User: What is the target, and how does the starting design sit on it?

Model: The target is the sulfur carrier subunit of molybdopterin synthase, and the binder is an antibody Fv.

Target sequence: MIKVLFFAQIREIIGESSLELQAQGQSISELLRNLSQRNSRFALALQDKKVLCSVNKVLVDELYIIQDGDEVAFFPPVTGG

Starting design: VH: QVQLVQSGGGVVQPGRSLKLSCLASGYTRVVISSNWVKQRPGRGLEWIGRIMPKKDTTHYNQDFKDRFTISRDKSKNTLYLQMNSLRPEDTAVYYCARMGLFSIDDWGQGTLVTVSS VL: DIQMTQSPSTLSASVGDRVTITCKASENISDALSWYQQKPGKAPKLLIYGADFLETGVPSRFSGSGSGTDFTLTISSLQPDDFATYYCGQHYSLVLTFGQGTKVEVK

All structures and binding effects here are computed, not measured. H: and L: mark the binder's heavy and light chains, numbered sequentially, and unprefixed residues are the target's.

CDR-H3 and the light chain cover a hydrophobic strand surface formed by Leu5, Phe7, Ala73 and Phe75. Acidic binder residues pair with Arg11 and Lys57, while both chains meet the terminal Gly81.

User: H:Phe102, in CDR-H3, lies against Phe7, Ala73 and Phe75. Is H:Phe102Tyr predicted to improve on the starting design, our incumbent?

Model: No, it is a large predicted step backward. Tyrosine keeps those contacts, reaches Lys57 and hydrogen-bonds to Ser54. That bond may not repay the cost of burying a hydroxyl in hydrophobic surroundings.

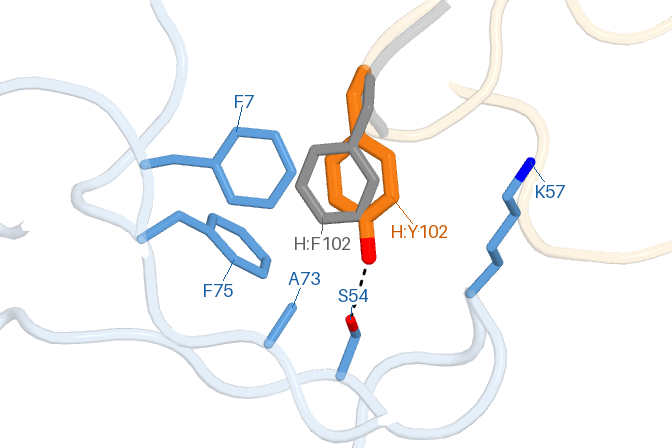
H:Phe102Tyr beside Phe7, Ser54, Ala73 and Phe75, with the old side chain gray, the new one orange and target residues blue. These views use one predicted model apiece and draw its polar contacts as dashes; a bond that most other predictions lack is treated as absent in the text.

User: Framework residue L:Tyr49 touches Leu5, Phe7 and Lys57 and hydrogen-bonds to Glu71. Weaker or stronger with L:Tyr49Asp?

Model: Much weaker, by prediction, and the candidate has no reliable placement. Aspartate probably fails to replace the ring's packing and brings negative charge near Glu71.

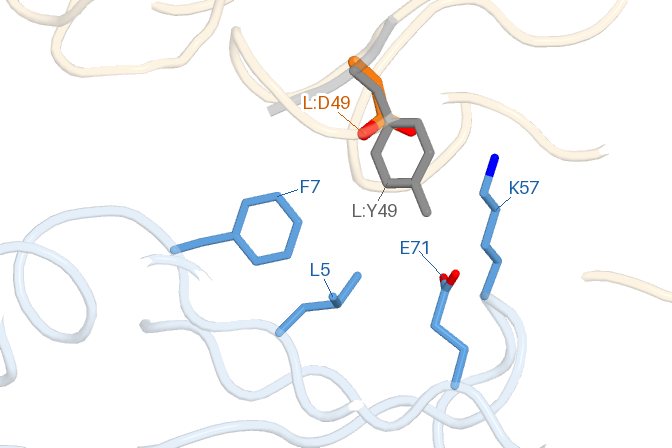
L:Tyr49Asp overlaid on the incumbent's pose, with Leu5, Phe7, Lys57 and Glu71.

User: L:Ser93, in CDR-L3, shares a backbone hydrogen bond with Gly81. Does L:Ser93Gly improve, impair or maintain binding?

Model: It likely maintains predicted binding. Glycine only grazes Gly80 and Gly81, so that bond seems dispensable by itself.

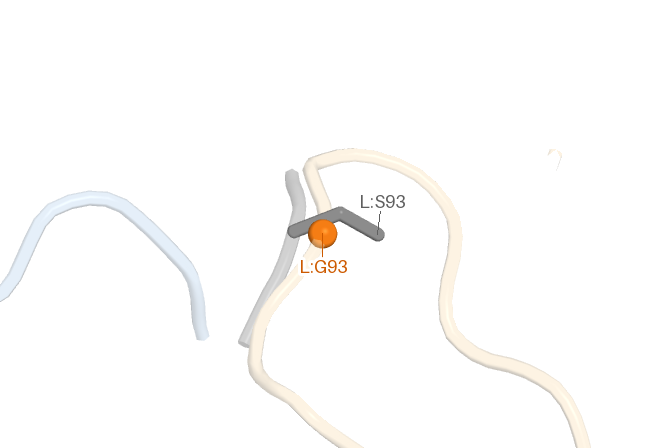
L:Ser93Gly, with no target residue near enough to draw.

User: L:Gly50, in CDR-L2, hydrogen-bonds to Arg11 through its backbone. Does binding rise after L:Gly50His?

Model: No, predicted binding falls sharply, and the pose becomes uncertain. A ring may not fit where the backbone approaches the target so closely.

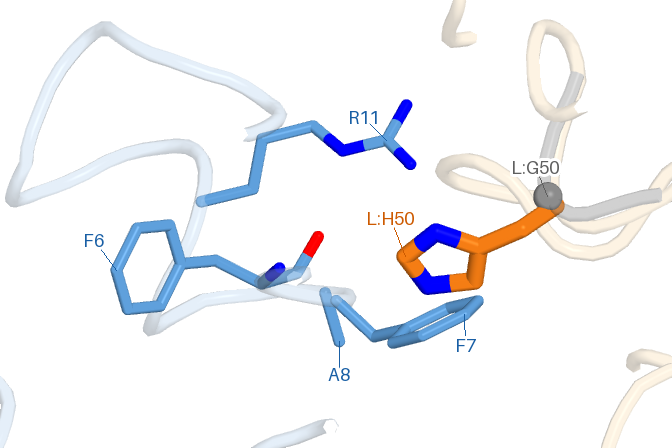
L:Gly50His overlaid on the incumbent's pose, near Phe7, Ala8 and Arg11.

User: H:Met99, in CDR-H3, rests against Gly81. Is H:Met99Phe beneficial, detrimental or neutral?

Model: Neutral, as modelled. Phenylalanine keeps that contact, suggesting another large nonpolar group can serve. Elsewhere, L:Ser30 gains a hydrogen bond to Glu12 and the charge of H:Arg29 no longer sits close to Lys57, without net benefit.

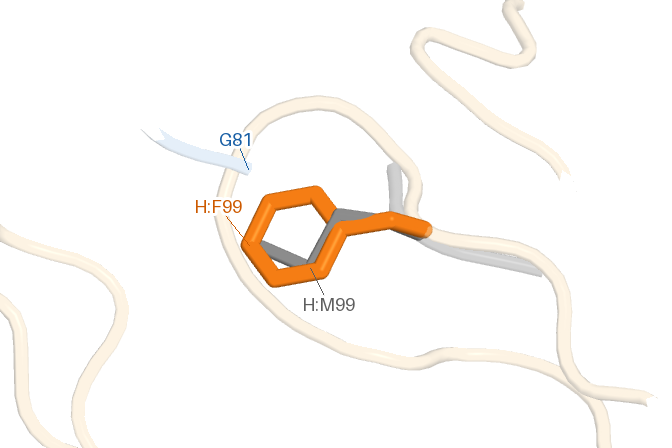
H:Met99Phe beside Gly81.

User: L:Tyr92, in CDR-L3, just brushes Gly80. What does L:Tyr92Asp do to binding strength?

Model: Predicted strength is essentially unaffected. Aspartate makes no lasting contact, but the ring probably contributed little.

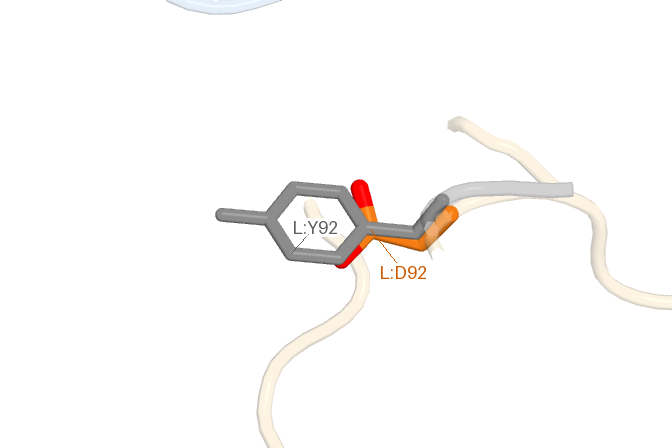
L:Tyr92Asp, with no target residue within drawing range.

User: H:Asp105, in CDR-H3, forms a salt bridge with Lys57. Would H:Asp105Glu beat the incumbent?

Model: No, the two are predicted to be roughly equal. The longer acid loses the bridge and hardly meets Lys57. Perhaps L:Glu55, which also pairs with that lysine, suffices.

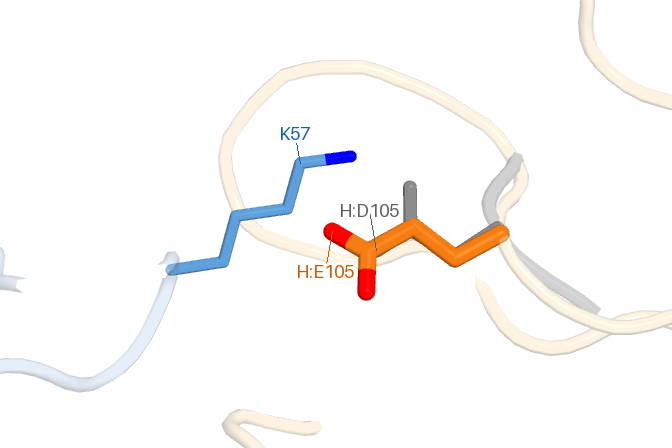
H:Asp105Glu beside Lys57.

User: H:Arg29, in CDR-H1, leans on Lys57, bringing two positive charges together. Weaker or stronger with H:Arg29Tyr?

Model: Neither, in the prediction. Tyrosine keeps the contact without the charge, and H:Val30 gains a backbone hydrogen bond to Lys57. The repulsion was presumably mild.

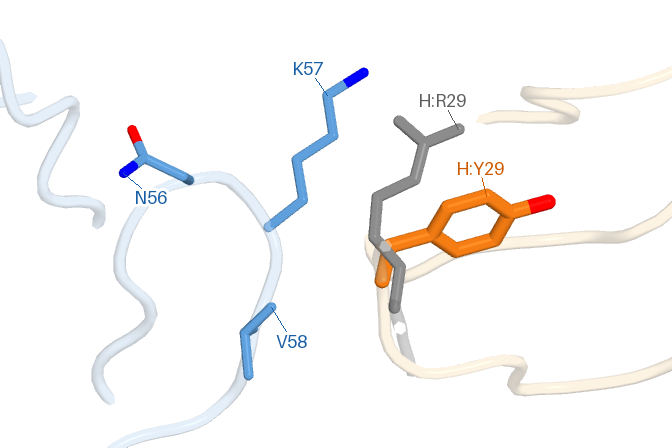
H:Arg29Tyr near Asn56, Lys57 and Val58.

User: Back at L:Gly50, with its backbone bond to Arg11, what is your estimate for L:Gly50Trp?

Model: It is expected to impair binding severely. No dependable pose emerges, and crowding is again the likely cause.

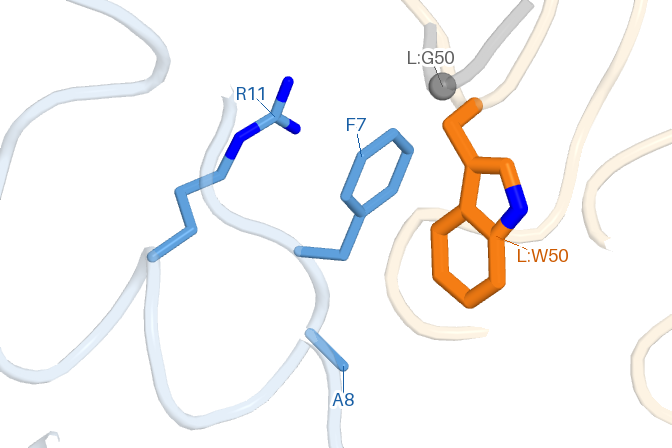
L:Gly50Trp near Phe7, Ala8 and Arg11.

User: L:Leu94, in CDR-L3, lightly touches Thr79 and Gly80. Does binding rise after L:Leu94Ile?

Model: Yes, predicted binding rises, and this candidate becomes the incumbent. Isoleucine skims the same residues plus Gly81. Such faint contacts do not explain the gain, though branching nearer the backbone might steady the loop.

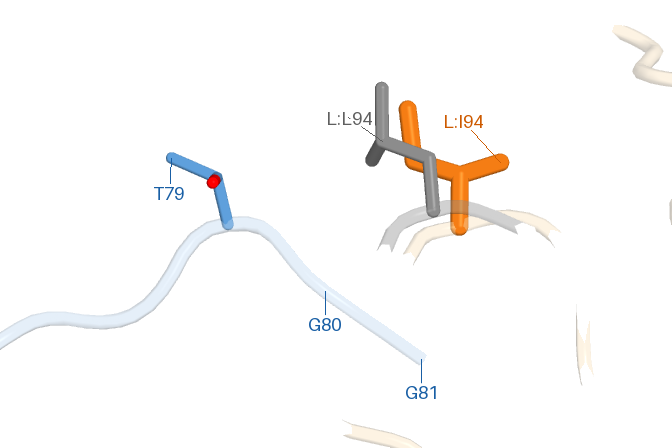
L:Leu94Ile beside Thr79, Gly80 and Gly81.

User: L:Gly50 still bonds to Arg11. Which label suits L:Gly50Ser: beneficial, detrimental or neutral?

Model: Strongly detrimental, as computed. Serine keeps the bond and touches Phe7, but L:Tyr49 loses Leu5 and H:Val30 loses Val58. Even a small side chain appears to shift the fit.

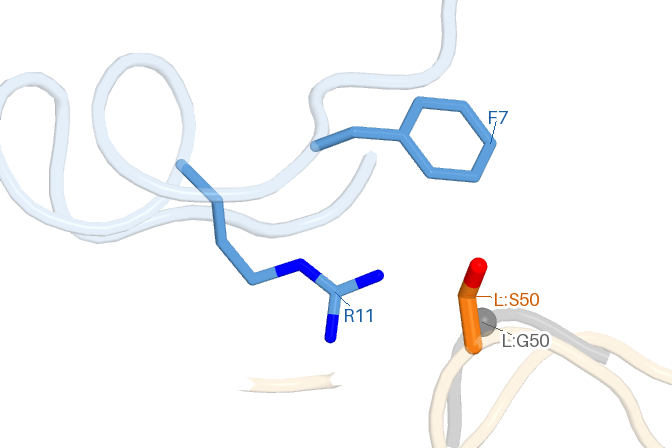
L:Gly50Ser beside Phe7 and Arg11.

User: H:Val30, in CDR-H1, sits against Val58 and Leu59. How does H:Val30Thr affect binding strength?

Model: Predicted strength increases, so the incumbent now carries this change along with L:Leu94Ile. Threonine forms a backbone-to-backbone hydrogen bond with Lys57 and another bond to the backbone of Leu59. It resembles valine in shape, but its hydroxyl probably suits this loop's exposed backbone better.

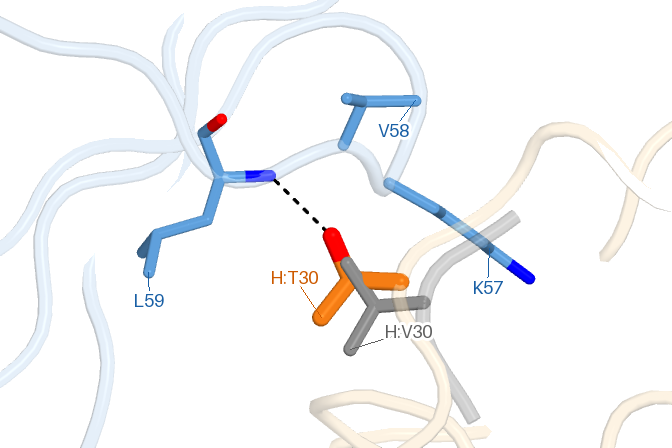
H:Val30Thr beside Lys57, Val58 and Leu59.

User: H:Met99 still contacts Gly81. Is H:Met99Asn an improvement on the incumbent?

Model: No, it is predicted to be a major setback. Asparagine has no stable contact, and H:Ser33, H:Arg50 and L:His91 all lose hydrogen bonds to the Gly81 backbone. Nonpolar bulk, from methionine or phenylalanine, seems to hold the tail where these partners can reach it.

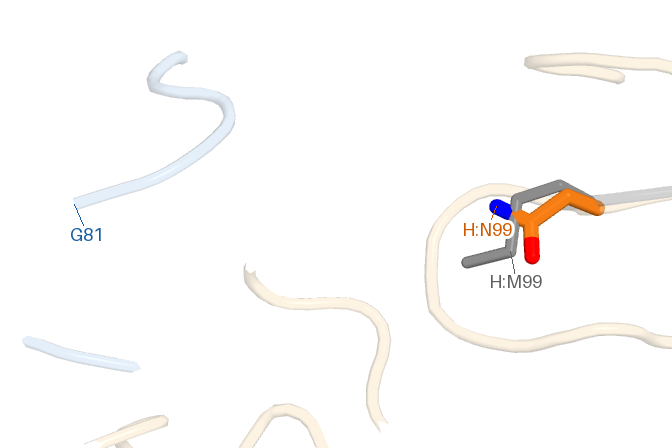
H:Met99Asn beside Gly81.

User: L:Phe53, in CDR-L2, covers Leu5, Phe7, Arg11 and Ser17. Weaker or stronger with L:Phe53Trp?

Model: Weaker, according to the prediction. Tryptophan retains only Leu5, so the larger ring probably cannot settle into the same space.

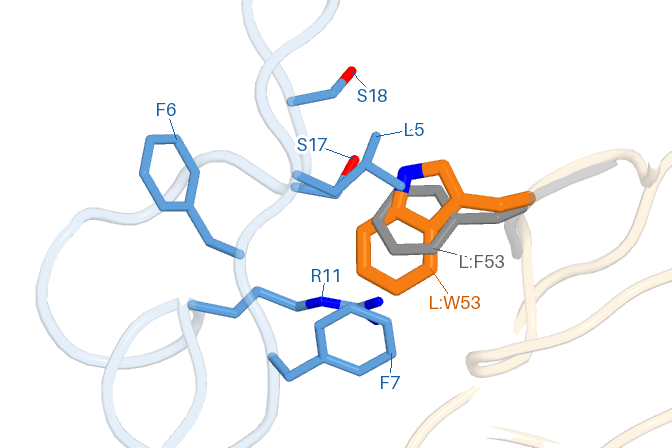
L:Phe53Trp among Leu5, Phe7, Arg11 and Ser17.

User: Would L:Gly50Phe, replacing the glycine bonded to Arg11, improve, impair or maintain binding?

Model: It likely impairs modelled binding greatly. The ring reaches Phe7, but the Arg11 bond disappears. L:Asp31 also loses Phe7, H:Phe102 loses Ala73, and H:Asp105 loses its bridge to Lys57. The added bulk seems to pry the interface apart.

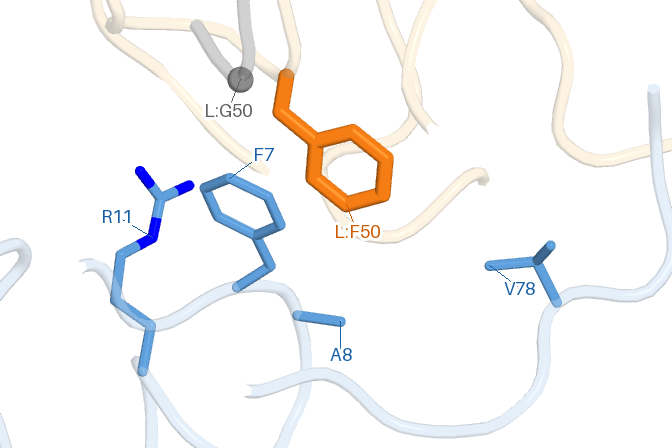
L:Gly50Phe near Phe7, Ala8, Arg11 and Val78.

User: L:His91, in CDR-L3, makes a backbone hydrogen bond with Gly81. Does binding rise after L:His91Asp?

Model: No, it is predicted to fall. Aspartate keeps no regular contact, and H:Ser33, H:Arg50 and H:Met99 lose their hold on Gly81. Its negative charge may repel the target's terminal carboxylate, showing how a side chain can matter even when the contact is through the backbone.

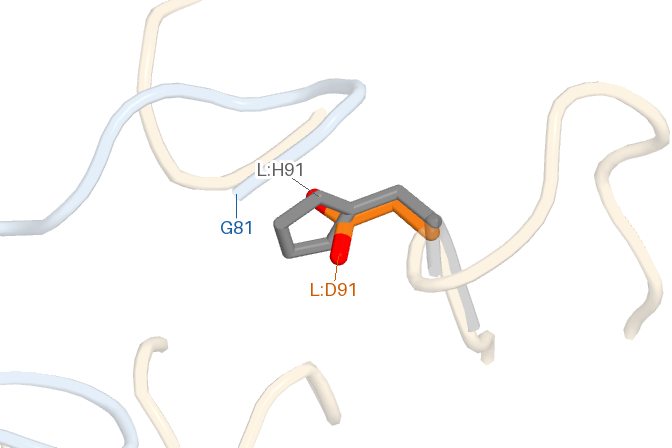
L:His91Asp beside Gly81.

User: L:Asp31, in CDR-L1, touches Phe7, forms a salt bridge with Arg11 and hydrogen-bonds to the Ala8 backbone. How would you label L:Asp31Leu?

Model: Highly detrimental to predicted binding. Leucine merely rests against Arg11. Meanwhile L:Tyr49 loses Leu5, and the bonds from L:Asp52 to Ser17 and from L:Ser93 to Gly81 vanish. The carboxylate probably anchors this region through polar interactions that leucine cannot supply.

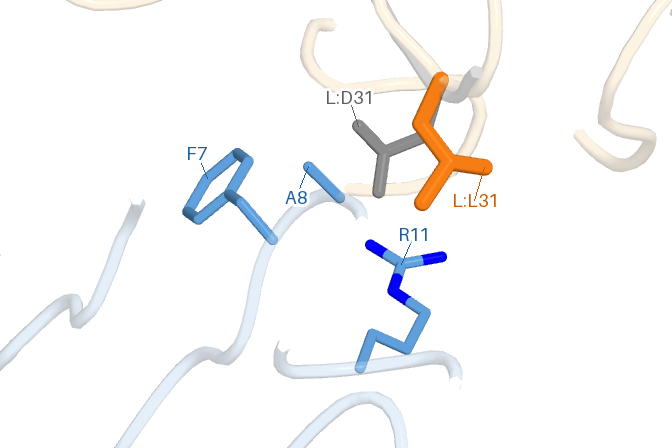
L:Asp31Leu beside Phe7, Ala8 and Arg11.

User: L:Phe53 still spans Leu5, Phe7, Arg11 and Ser17. What is the impact of L:Phe53Asp?

Model: Computed binding strength drops steeply, with no trustworthy pose. Despite the nearby Arg11, an acid appears a poor substitute for a ring fitted to Leu5 and Phe7.

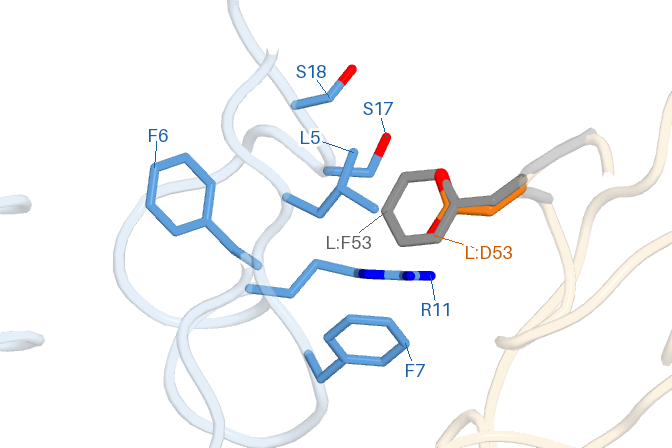
L:Phe53Asp overlaid on the incumbent's pose, with Leu5, Phe7, Arg11 and Ser17.

User: Which design comes out best overall?

Model: The one with L:Leu94Ile + H:Val30Thr. It is predicted to bind far better than the start, with a confidently modelled interface.

Final design: VH: QVQLVQSGGGVVQPGRSLKLSCLASGYTRTVISSNWVKQRPGRGLEWIGRIMPKKDTTHYNQDFKDRFTISRDKSKNTLYLQMNSLRPEDTAVYYCARMGLFSIDDWGQGTLVTVSS VL: DIQMTQSPSTLSASVGDRVTITCKASENISDALSWYQQKPGKAPKLLIYGADFLETGVPSRFSGSGSGTDFTLTISSLQPDDFATYYCGQHYSIVLTFGQGTKVEVK

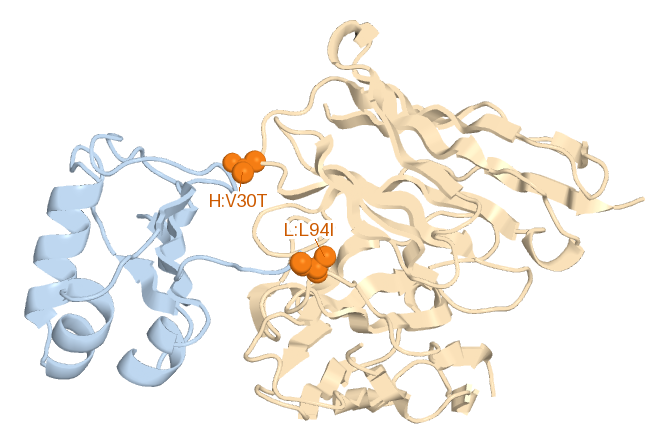
The final complex, with the target pale blue, the binder pale orange and side chains differing from the start as orange spheres.

User: What does this target want from a binder?

Model: The predictions favor closely fitted aromatics over its hydrophobic strands: H:Phe102, L:Tyr49 and L:Phe53. Around Arg11, they favor the acid at L:Asp31 and the absence of a side chain at L:Gly50. The Lys57 to Leu59 loop suits the small, polar H:Thr30. The tail is best held with nonpolar bulk at H:99, histidine at L:91 and isoleucine at L:94. H:29, H:105, L:92 and L:93 each tolerate the change tried, without gain.

The predictions argue against any side chain at L:50, a hydroxyl on H:Phe102, a larger ring at L:53, a short polar residue at H:99, a hydrophobic replacement for L:Asp31, and acids at L:49, L:53 or L:91.